# A nanobody against an ASCH domain-containing protein

Target, an ASCH domain-containing protein: MTDHQSLPRAEFGFPGPLRDRLVAAVLSGAKTTTTSLAVGYRVAGEPLPQVGGRSVLVDSAERPLAVLETVEVRVLPLGHVELAHAVDEGEGHATLAAWRADHEAFWHSPELRASLGDPEFTVDDGTEVVTERFRVERRL

Starting nanobody, numbered sequentially along the chain: EVQLVESGGGLVQAGGSLRLSCAASGSIRRLTFLGWYRQAPGKQRVVVASILGYSSANYSNSVKGRFTISRDNAKNTVYLQMNSLKPEDTAVYYCWLIRSRYDRYWGQGTQVTVSS

Predicted structure:
């Protein structure tokens, strides 16, 4: 069996109650997707995530719990994000409108705008986002 | 639970310097939006500096050229070097860190007081 110590860590939140909650959502299957702004990767100079990528889910004591595998990565217009993806983010959004509003509030926050170097940053249906789907490949 | 701890504030004469530190309880290596905002008495908080990735730093006009944001990923620490301080820089300074909608943290703040 490949030693998971060579894999990067999948850090959901900092150690503490937030990490415990997000880890539980991932392990239960309630959370299998994420969405981010494509421009963030460009501004940061970071590569996009890749299909087949693996990472180790850790608890707040940094104990390995599971290996996660990225199974889908898409760069697409925000207006093309499907309801199934939004539901699979595990936050209880029942409509794309609710999902969209929550993400826009975050993306238009002063901190995010400052980090992007654009105090007037706004999103619309044509704004490129990166969607990821992952699965628990195995429990450890 | 405290995830970001600021230090390095204090009282300093105008023209002086201070270096603020913000120690994170988790890794800051990934795609991480880091920064500092400040809030003067009776005023709205404002972002004064931010850094995304290794080299994409942004500053408010009021601090540009005087303040420098930097990071040390090995120590999970972000810094704000503040030079040529002015009485107008007097405020509580807060660091913040964002990796996603879920990973949004801010510190408790550190007071900076610049006397004339």
């Amino acid at each position: 069996m490949t030693d998971h110590q060579s894999l990067p860590r999948a850090e959901f939140g900092f150690p503490g109650p937030l990490r415990d909650r997000l880890v539980a959502a991932v392990l239960s299957g309630a959370k299998t997707t994420t969405t981010s702004l494509a421009v963030g990767y460009r501004v940061a100079g970071e590569p996009l995530p890749q299909v087949g990528g693996r990472s180790v889910l850790v608890d707040s004591a940094e104990r390995p719990l599971a290996v996660l595998e990225t199974v889908e990565v898409r760069v697409l217009p925000l207006g093309h994000v499907e309801l199934a993806h939004a539901v699979d983010e595990g936050e209880g959004h029942a409509t794309l409108a609710a999902w969209r509003a929550d993400h826009e509030a975050f993306w238009h926050s002063p901190e995010l705008r400052a980090s992007l170097g654009d105090p007037e940053f706004t999103v619309d249906d044509g704004t490129e986002v990166v969607t990821e789907r992952f699965r628990v490949e195995r429990r450890l | 639970e405290v995830q970001l701890v600021e230090s390095g504030g204090g009282l300093v004469q105008a023209g002086g310097s201070l270096r603020l530190s913000c120690a994170a309880s988790g890794s800051i290596r990934r795609l991480t939006f880091l920064g500092w905002y400040r809030q003067a008495p009776g005023k709205q908080r404002v972002v004064v500096a931010s850094i995304l990735g290794y080299s994409s730093a942004n500053y408010s006009n009021s601090v540009k050229g005087r303040f420098t944001i930097s990071r040390d990923n090995a120590k999970n620490t972000v810094y704000l070097q503040m030079n040529s301080l002015k009485p107008e820089d007097t405020a509580v300074y807060y660091c913040w860190l964002i990796r996603s909608r879920y990973d949004r943290y801010w510190g408790q703040g550190t007071q900076v007081t610049v006397s004339s």

All structures and effects on binding described here are computed predictions, and none has been measured.

## CDR3 and the helix around target Phe106

S100Y+Y102W enlarges two CDR3 side chains of the binder. Ser100 only grazes target Phe106, while Tyr102 rests against target Leu22 and Glu91. The mutant ranks far lower than the starting design, which is kept. No reliable binding arrangement emerges, so there are no new contacts to interpret. The added bulk may be more than the loop can accommodate.

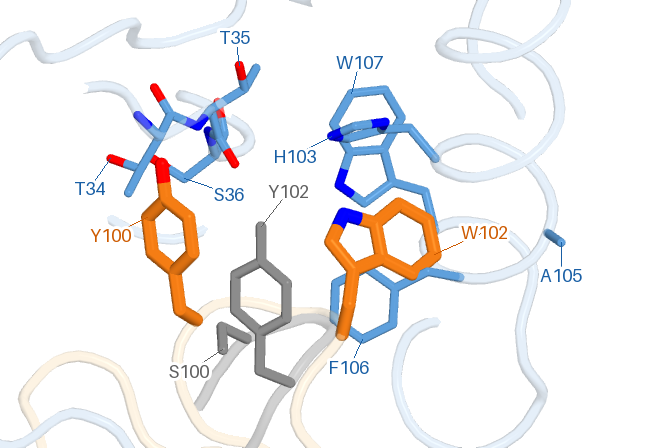
S100Y+Y102W laid onto the earlier pose near target His103, Phe106 and Trp107, with old side chains gray, new ones orange and target residues blue. Here and below, any dashes link polar atoms that lie close in one sampled model; the text goes by what most predictions agree on, which may be fewer bonds.

Y54R+I98F changes binder Tyr54, a CDR2 residue with no consistent target contact, and Ile98, which lies against target Phe106 and Glu111. This mutant ranks higher, and both swaps are carried forward. Phe98 keeps the same partners, Arg54 just brushes target Ala44, and binder Leu52 gains contact with target Ser115. An aromatic ring may fill the space beside Phe106 better than a branched chain, although neither swap is tested alone.

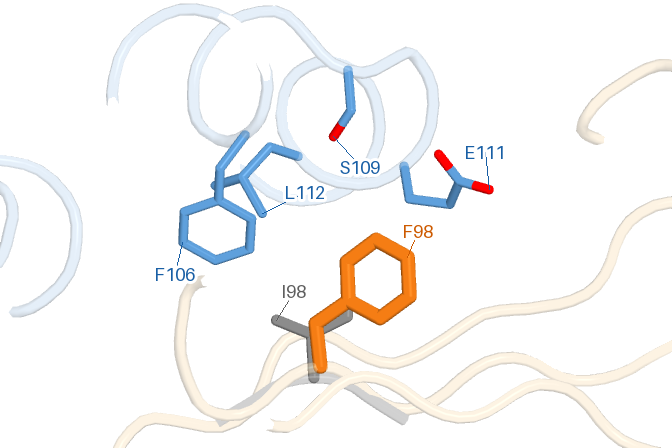
I98F beside target Phe106, Glu111 and Leu112.

R101P replaces a CDR3 arginine that forms salt bridges with target Glu91 and Asp102 and leans on Asp102, His103 and Phe106. It ranks higher and becomes the best design so far. Proline gives up the salt bridges but keeps the packing. Binder Phe98 now reaches target Leu112, and framework Val47 reaches target Pro110. Binder Tyr102 leaves target Leu22 and Lys31 and hydrogen bonds to His93. Proline restricts the backbone and may hold the loop in a shape that fits well enough to outweigh the lost charge pairing.

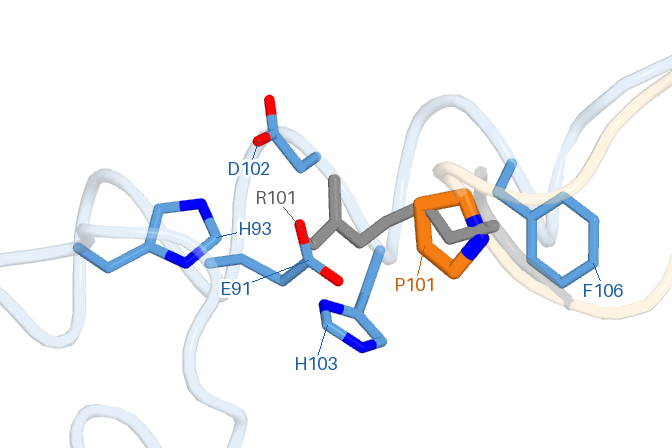
R101P among target Glu91, Asp102, His103 and Phe106.

In F98T+Y102W, the binder residues replaced are Phe98, seated on target Phe106, Glu111 and Leu112, and Tyr102, which touches target Glu91 and hydrogen bonds to His93 and Asp102. The pair ranks far lower than the best design so far and is dropped. Thr98 reaches only Phe106. Trp102 adds contact with target His103 but loses the bond to His93, and binder Arg104 trades its packing on Phe106 for a salt bridge with Glu111. Thinner nonpolar coverage at 98 is a plausible cause, but Trp102 is also suspect, having now appeared in two low-ranking mutants.

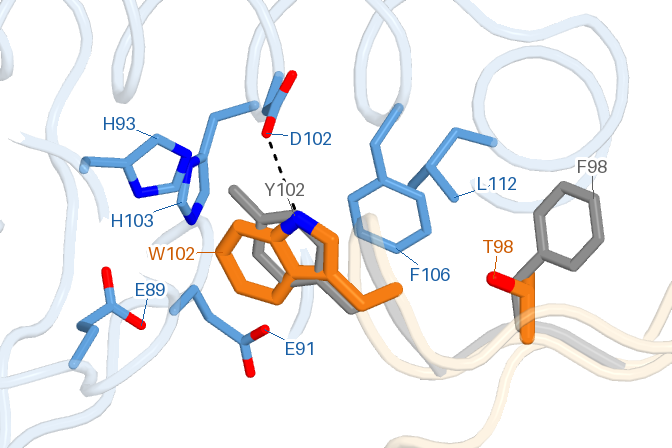
F98T+Y102W with target Glu91, His93, Asp102, Phe106 and Leu112.

## CDR1 and the target's glutamates

R30K exchanges one positive side chain for another in CDR1, where binder Arg30 makes only glancing contact with target Glu46. The ranking is about the same, and arginine stays. Lys30 finds no lasting partner. Neither long, flexible chain seems to make much use of the nearby negative charge.

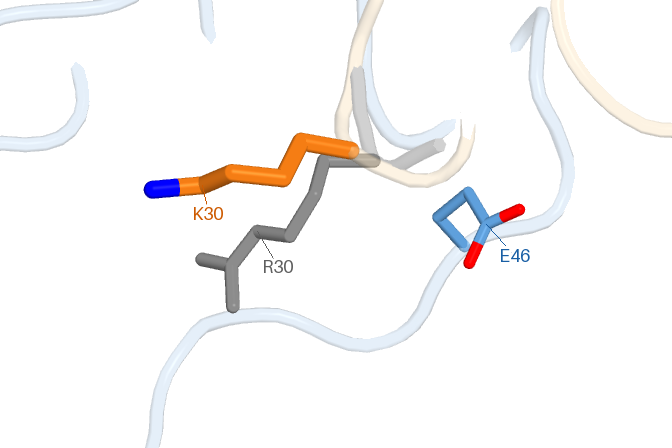
R30K near target Glu46.

R30N+Y102S shortens that same arginine, along with the binder tyrosine that sits against target Glu91, His93 and Asp102. Ranking higher, this mutant takes over as the best design so far. Asn30 packs against Glu46 and hydrogen bonds to it, while Ser102 donates a hydrogen bond to Glu91. Binder Ser27 gains a bond to target Glu11, and binder Leu31 shifts from target Gly40 to Glu46. Short, neutral donors appear to suit these carboxylates, though the gain cannot be divided between the swaps.

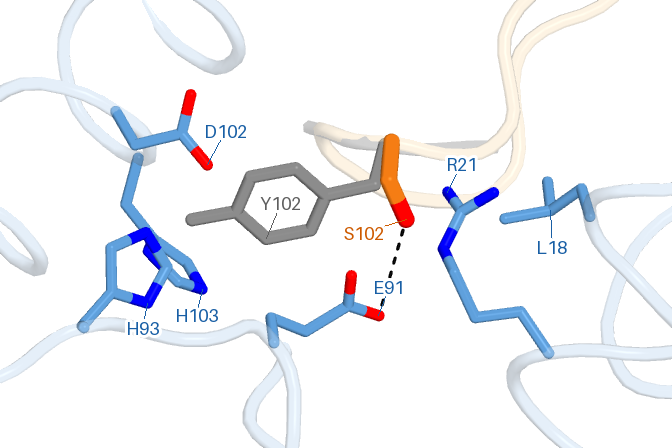
Y102S near target Glu91, His93 and Asp102.

## The target's Gly13–Phe14 loop

D103S alters binder Asp103 in CDR3, which hydrogen bonds to the backbone of target Gly13 and rests on Leu18. The mutant ranks lower and is set aside. Ser103 loses the bond and only skims both residues. Serine is probably too short to stand in for a carboxylate that accepts a bond from the backbone.

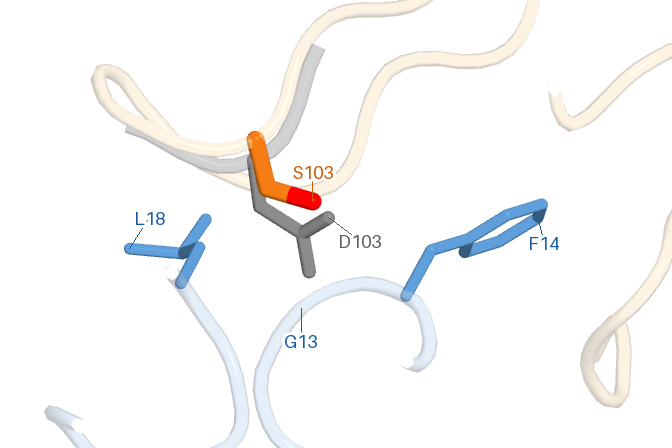
D103S beside target Gly13, Phe14 and Leu18.

Y105F removes the hydroxyl from binder Tyr105, a CDR3 residue that lies against target Phe14 and hydrogen bonds to its backbone. It ranks lower, so tyrosine remains. Phe105 makes only faint contact with Phe14. Binder Asp103 also loses its bond to target Gly13, and binder Ser27 its backbone bond to target Glu11, while CDR2 gains contacts with target Ser115. The hydroxyl seems to fix the ring in place and help align its neighbours along the target loop.

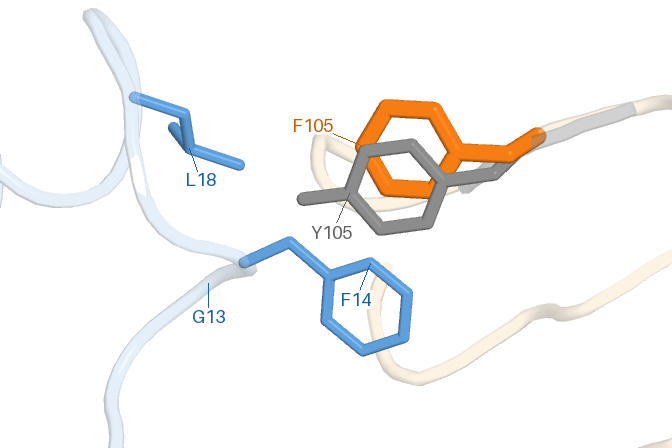
Y105F next to target Gly13, Phe14 and Leu18.

L97K+Y105K puts lysines in place of binder Leu97 and Tyr105, both of which press against target Phe14. The result ranks far lower and is not kept. Both lysines still touch Phe14, but the backbone hydrogen bond from 105 is gone, and binder Gln3 and Arg99 lose contact with the ring. Crowding positive charges around a hydrophobic side chain is likely costly, even when they remain within reach of it.

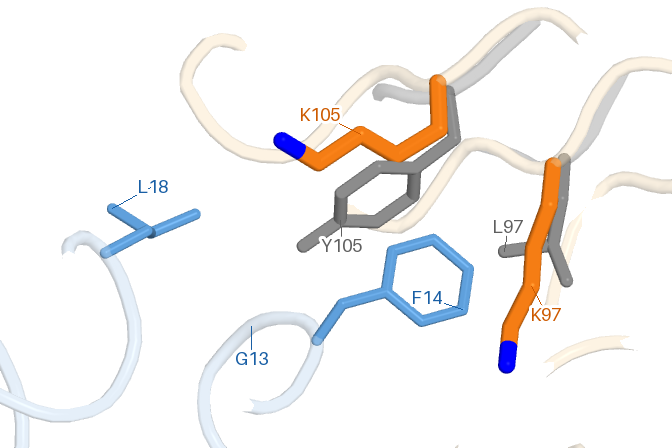
L97K+Y105K around target Gly13, Phe14 and Leu18.

## The target's helical face

L31W+N58S involves two binder loops. Leu31 in CDR1 sits on target Tyr41 and Glu46, and Asn58 in CDR2 hydrogen bonds to the backbone of target Ala114. This mutant ranks far lower, leaving the best design so far unchanged. The binder shifts on the target: Trp31 has no stable partner, Ser58 merely brushes Ala114 and Ser115, and the bonds from binder Asn30 to Glu46 and from the Ser27 backbone to Glu11 disappear. Tryptophan may be too large for its site, serine too short for its bond, or both.

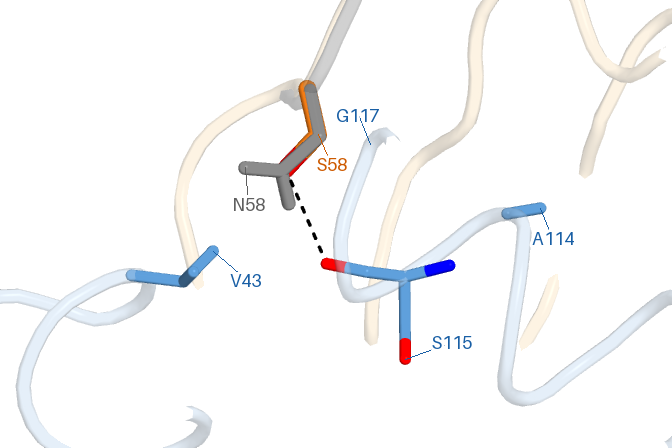
N58S near target Ala114 and Ser115, with the old binder laid onto the new pose.

F33Y adds a hydroxyl to binder Phe33 in CDR1, whose ring meets target Phe106, Leu112 and Ser115. It ranks about level with the best design so far, and phenylalanine is retained. Tyr33 keeps Leu112 and Ser115 but loses Phe106, while binder Leu31 moves from target Glu46 back to Gly40. The site appears to tolerate the hydroxyl without offering it a hydrogen bond.

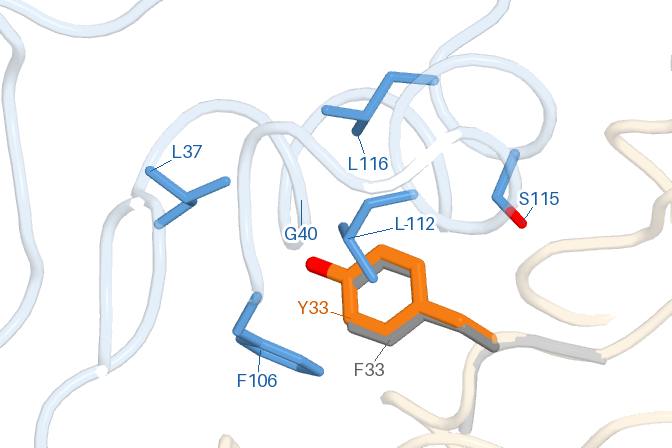
F33Y among target Phe106, Leu112 and Ser115.

R104I makes a CDR3 position nonpolar where binder Arg104 lies against target Phe106. The swap ranks lower and is discarded. Ile104 touches the same ring, so the contacts do not explain the drop. Arginine might be favored for its interaction with the aromatic face or for its charge near an acidic surface.

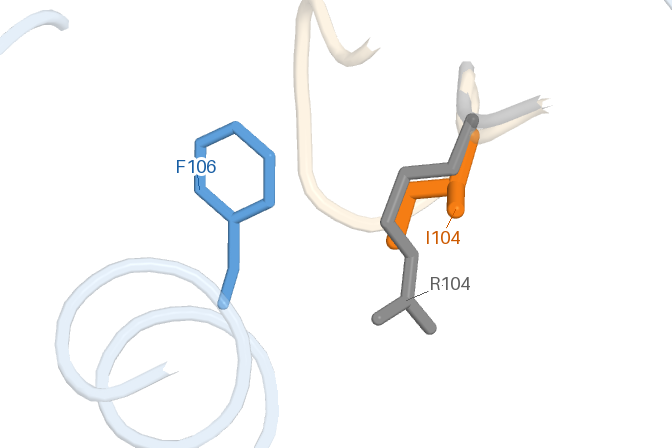
R104I beside target Phe106.

With P101F, a large aromatic replaces the binder proline that rests on target Asp102, His103 and Phe106. The mutant ranks lower, and proline stays. Phe101 keeps those partners and extends to target Glu91 and His93, but binder Phe98 loses target Leu112. That contact is also missing with Arg101, which supports the idea that proline helps by shaping the loop and seating its neighbour.

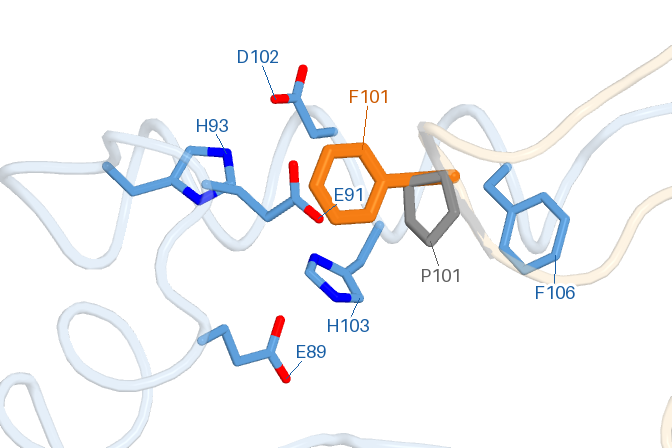
P101F with target Glu91, His93, Asp102, His103 and Phe106.

## From the rim to the centre of the interface

L52I+Y105L changes binder Leu52, which covers target Val43 and Ala44 from CDR2, and Tyr105, which packs and hydrogen bonds at target Phe14. The combination ranks lower and is not adopted. Ile52 keeps its partners and adds target Gly40, and binder Arg99 gains a salt bridge with target Glu11. Leu105 still touches Phe14 but cannot make the side-chain hydrogen bond, and framework Gln3 and Ala24 lose the ring. Given Y105F, position 105 is the likelier cause.

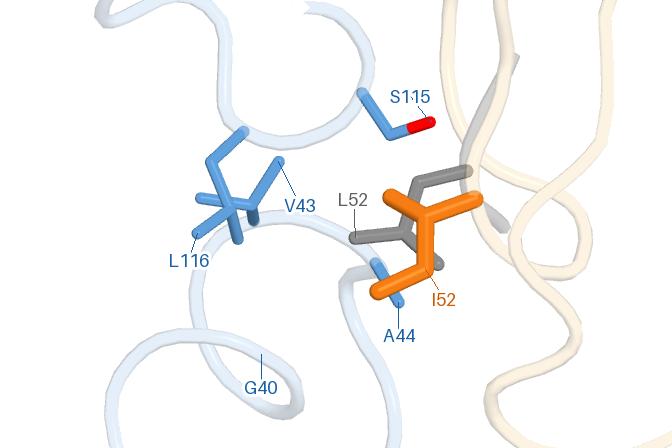
L52I near target Gly40, Val43 and Ala44.

G26K+L34I changes two CDR1 residues with little direct contact. Binder Gly26 lies lightly against target Glu11, Phe14 and Pro15, and Leu34 grazes target Ser115. Against the best design so far, it ranks lower and is left behind. Lys26 only brushes target Glu62, and Ile34 has no regular contact. Binder Gln3 and Ala24 lose Phe14, though Val2 gains it, and the Ser27 backbone bond to Glu11 breaks. Glycine may allow a close approach to this loop, but an indirect effect of Ile34 is also possible.

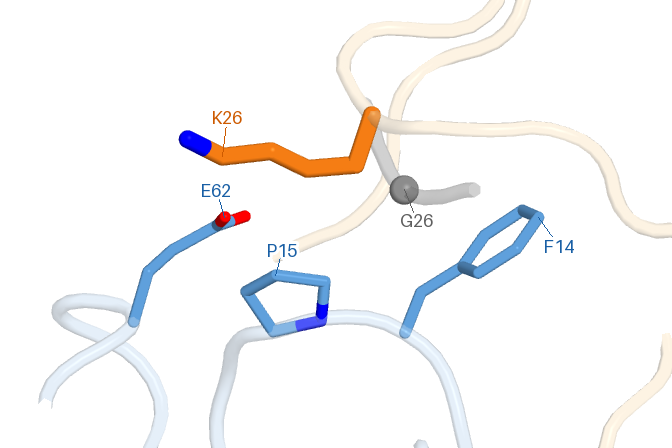
G26K with target Phe14, Pro15 and Glu62.

F98K+P101Q makes two central binder positions polar and flexible. Phe98 sits on target Phe106, Glu111 and Leu112, and Pro101 on target Asp102, His103 and Phe106. The mutant ranks far lower and is dropped. No dependable placement on the target is found. Losing aromatic packing and loop rigidity together is a reasonable explanation, but the separate effects are unknown.

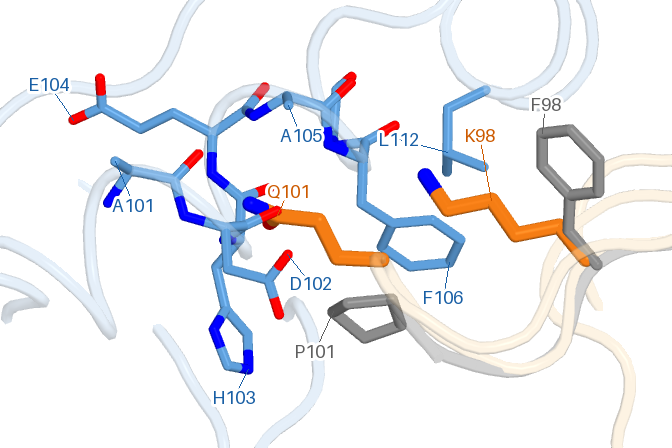
F98K+P101Q laid onto the earlier pose near target Asp102, His103, Phe106 and Leu112.

## What the target wants from a binder

The best design overall carries R30N+Y54R+I98F+R101P+Y102S. It ranks far higher than the start, and its interface is predicted with confidence.

Its sequence: EVQLVESGGGLVQAGGSLRLSCAASGSIRNLTFLGWYRQAPGKQRVVVASILGRSSANYSNSVKGRFTISRDNAKNTVYLQMNSLKPEDTAVYYCWLFRSPSDRYWGQGTQVTVSS

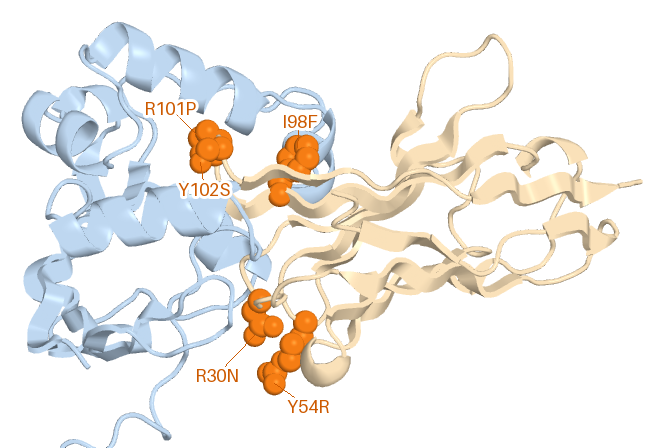
The whole final complex, with the target pale blue, the binder pale orange and the side chains that differ from the start as orange spheres.

The predictions favor a binder that holds two aromatic sites on the target. Around target Phe106 and Leu112, they favor phenylalanine at binder 98, proline at 101 and arginine at 104, with either phenylalanine or tyrosine at 33. Pro101 and Arg104 are supported by single swaps, whereas the evidence for Phe98 comes from pairs.

At target Gly13 and Phe14, the predictions favor backbone hydrogen bonds from binder Asp103 and Tyr105, each of which outranks its tested single replacement. Binder Leu97, Arg99, Gln3 and Ala24 complete the packing around Phe14.

At the edges, the favored design meets target Glu46 and Glu91 with short, neutral donors, binder Asn30 and Ser102. Binder Leu31 and Leu52 cover the target helix bearing Tyr41, Val43 and Ala44, while binder Ser50 and Asn58 bond to the backbone of target Ala114. Binder Arg54 has no demonstrated role of its own.

The predictions argue against removing the Tyr105 hydroxyl, shortening Asp103 or replacing Pro101 with a bulky residue. With the caution due to paired swaps, they also disfavor tryptophan at binder 31 or 102, polar residues at 98 and lysines around target Phe14. Extra contacts and salt bridges do not reliably raise the ranking, and the better-ranked designs combine close packing with well-placed hydrogen bonds.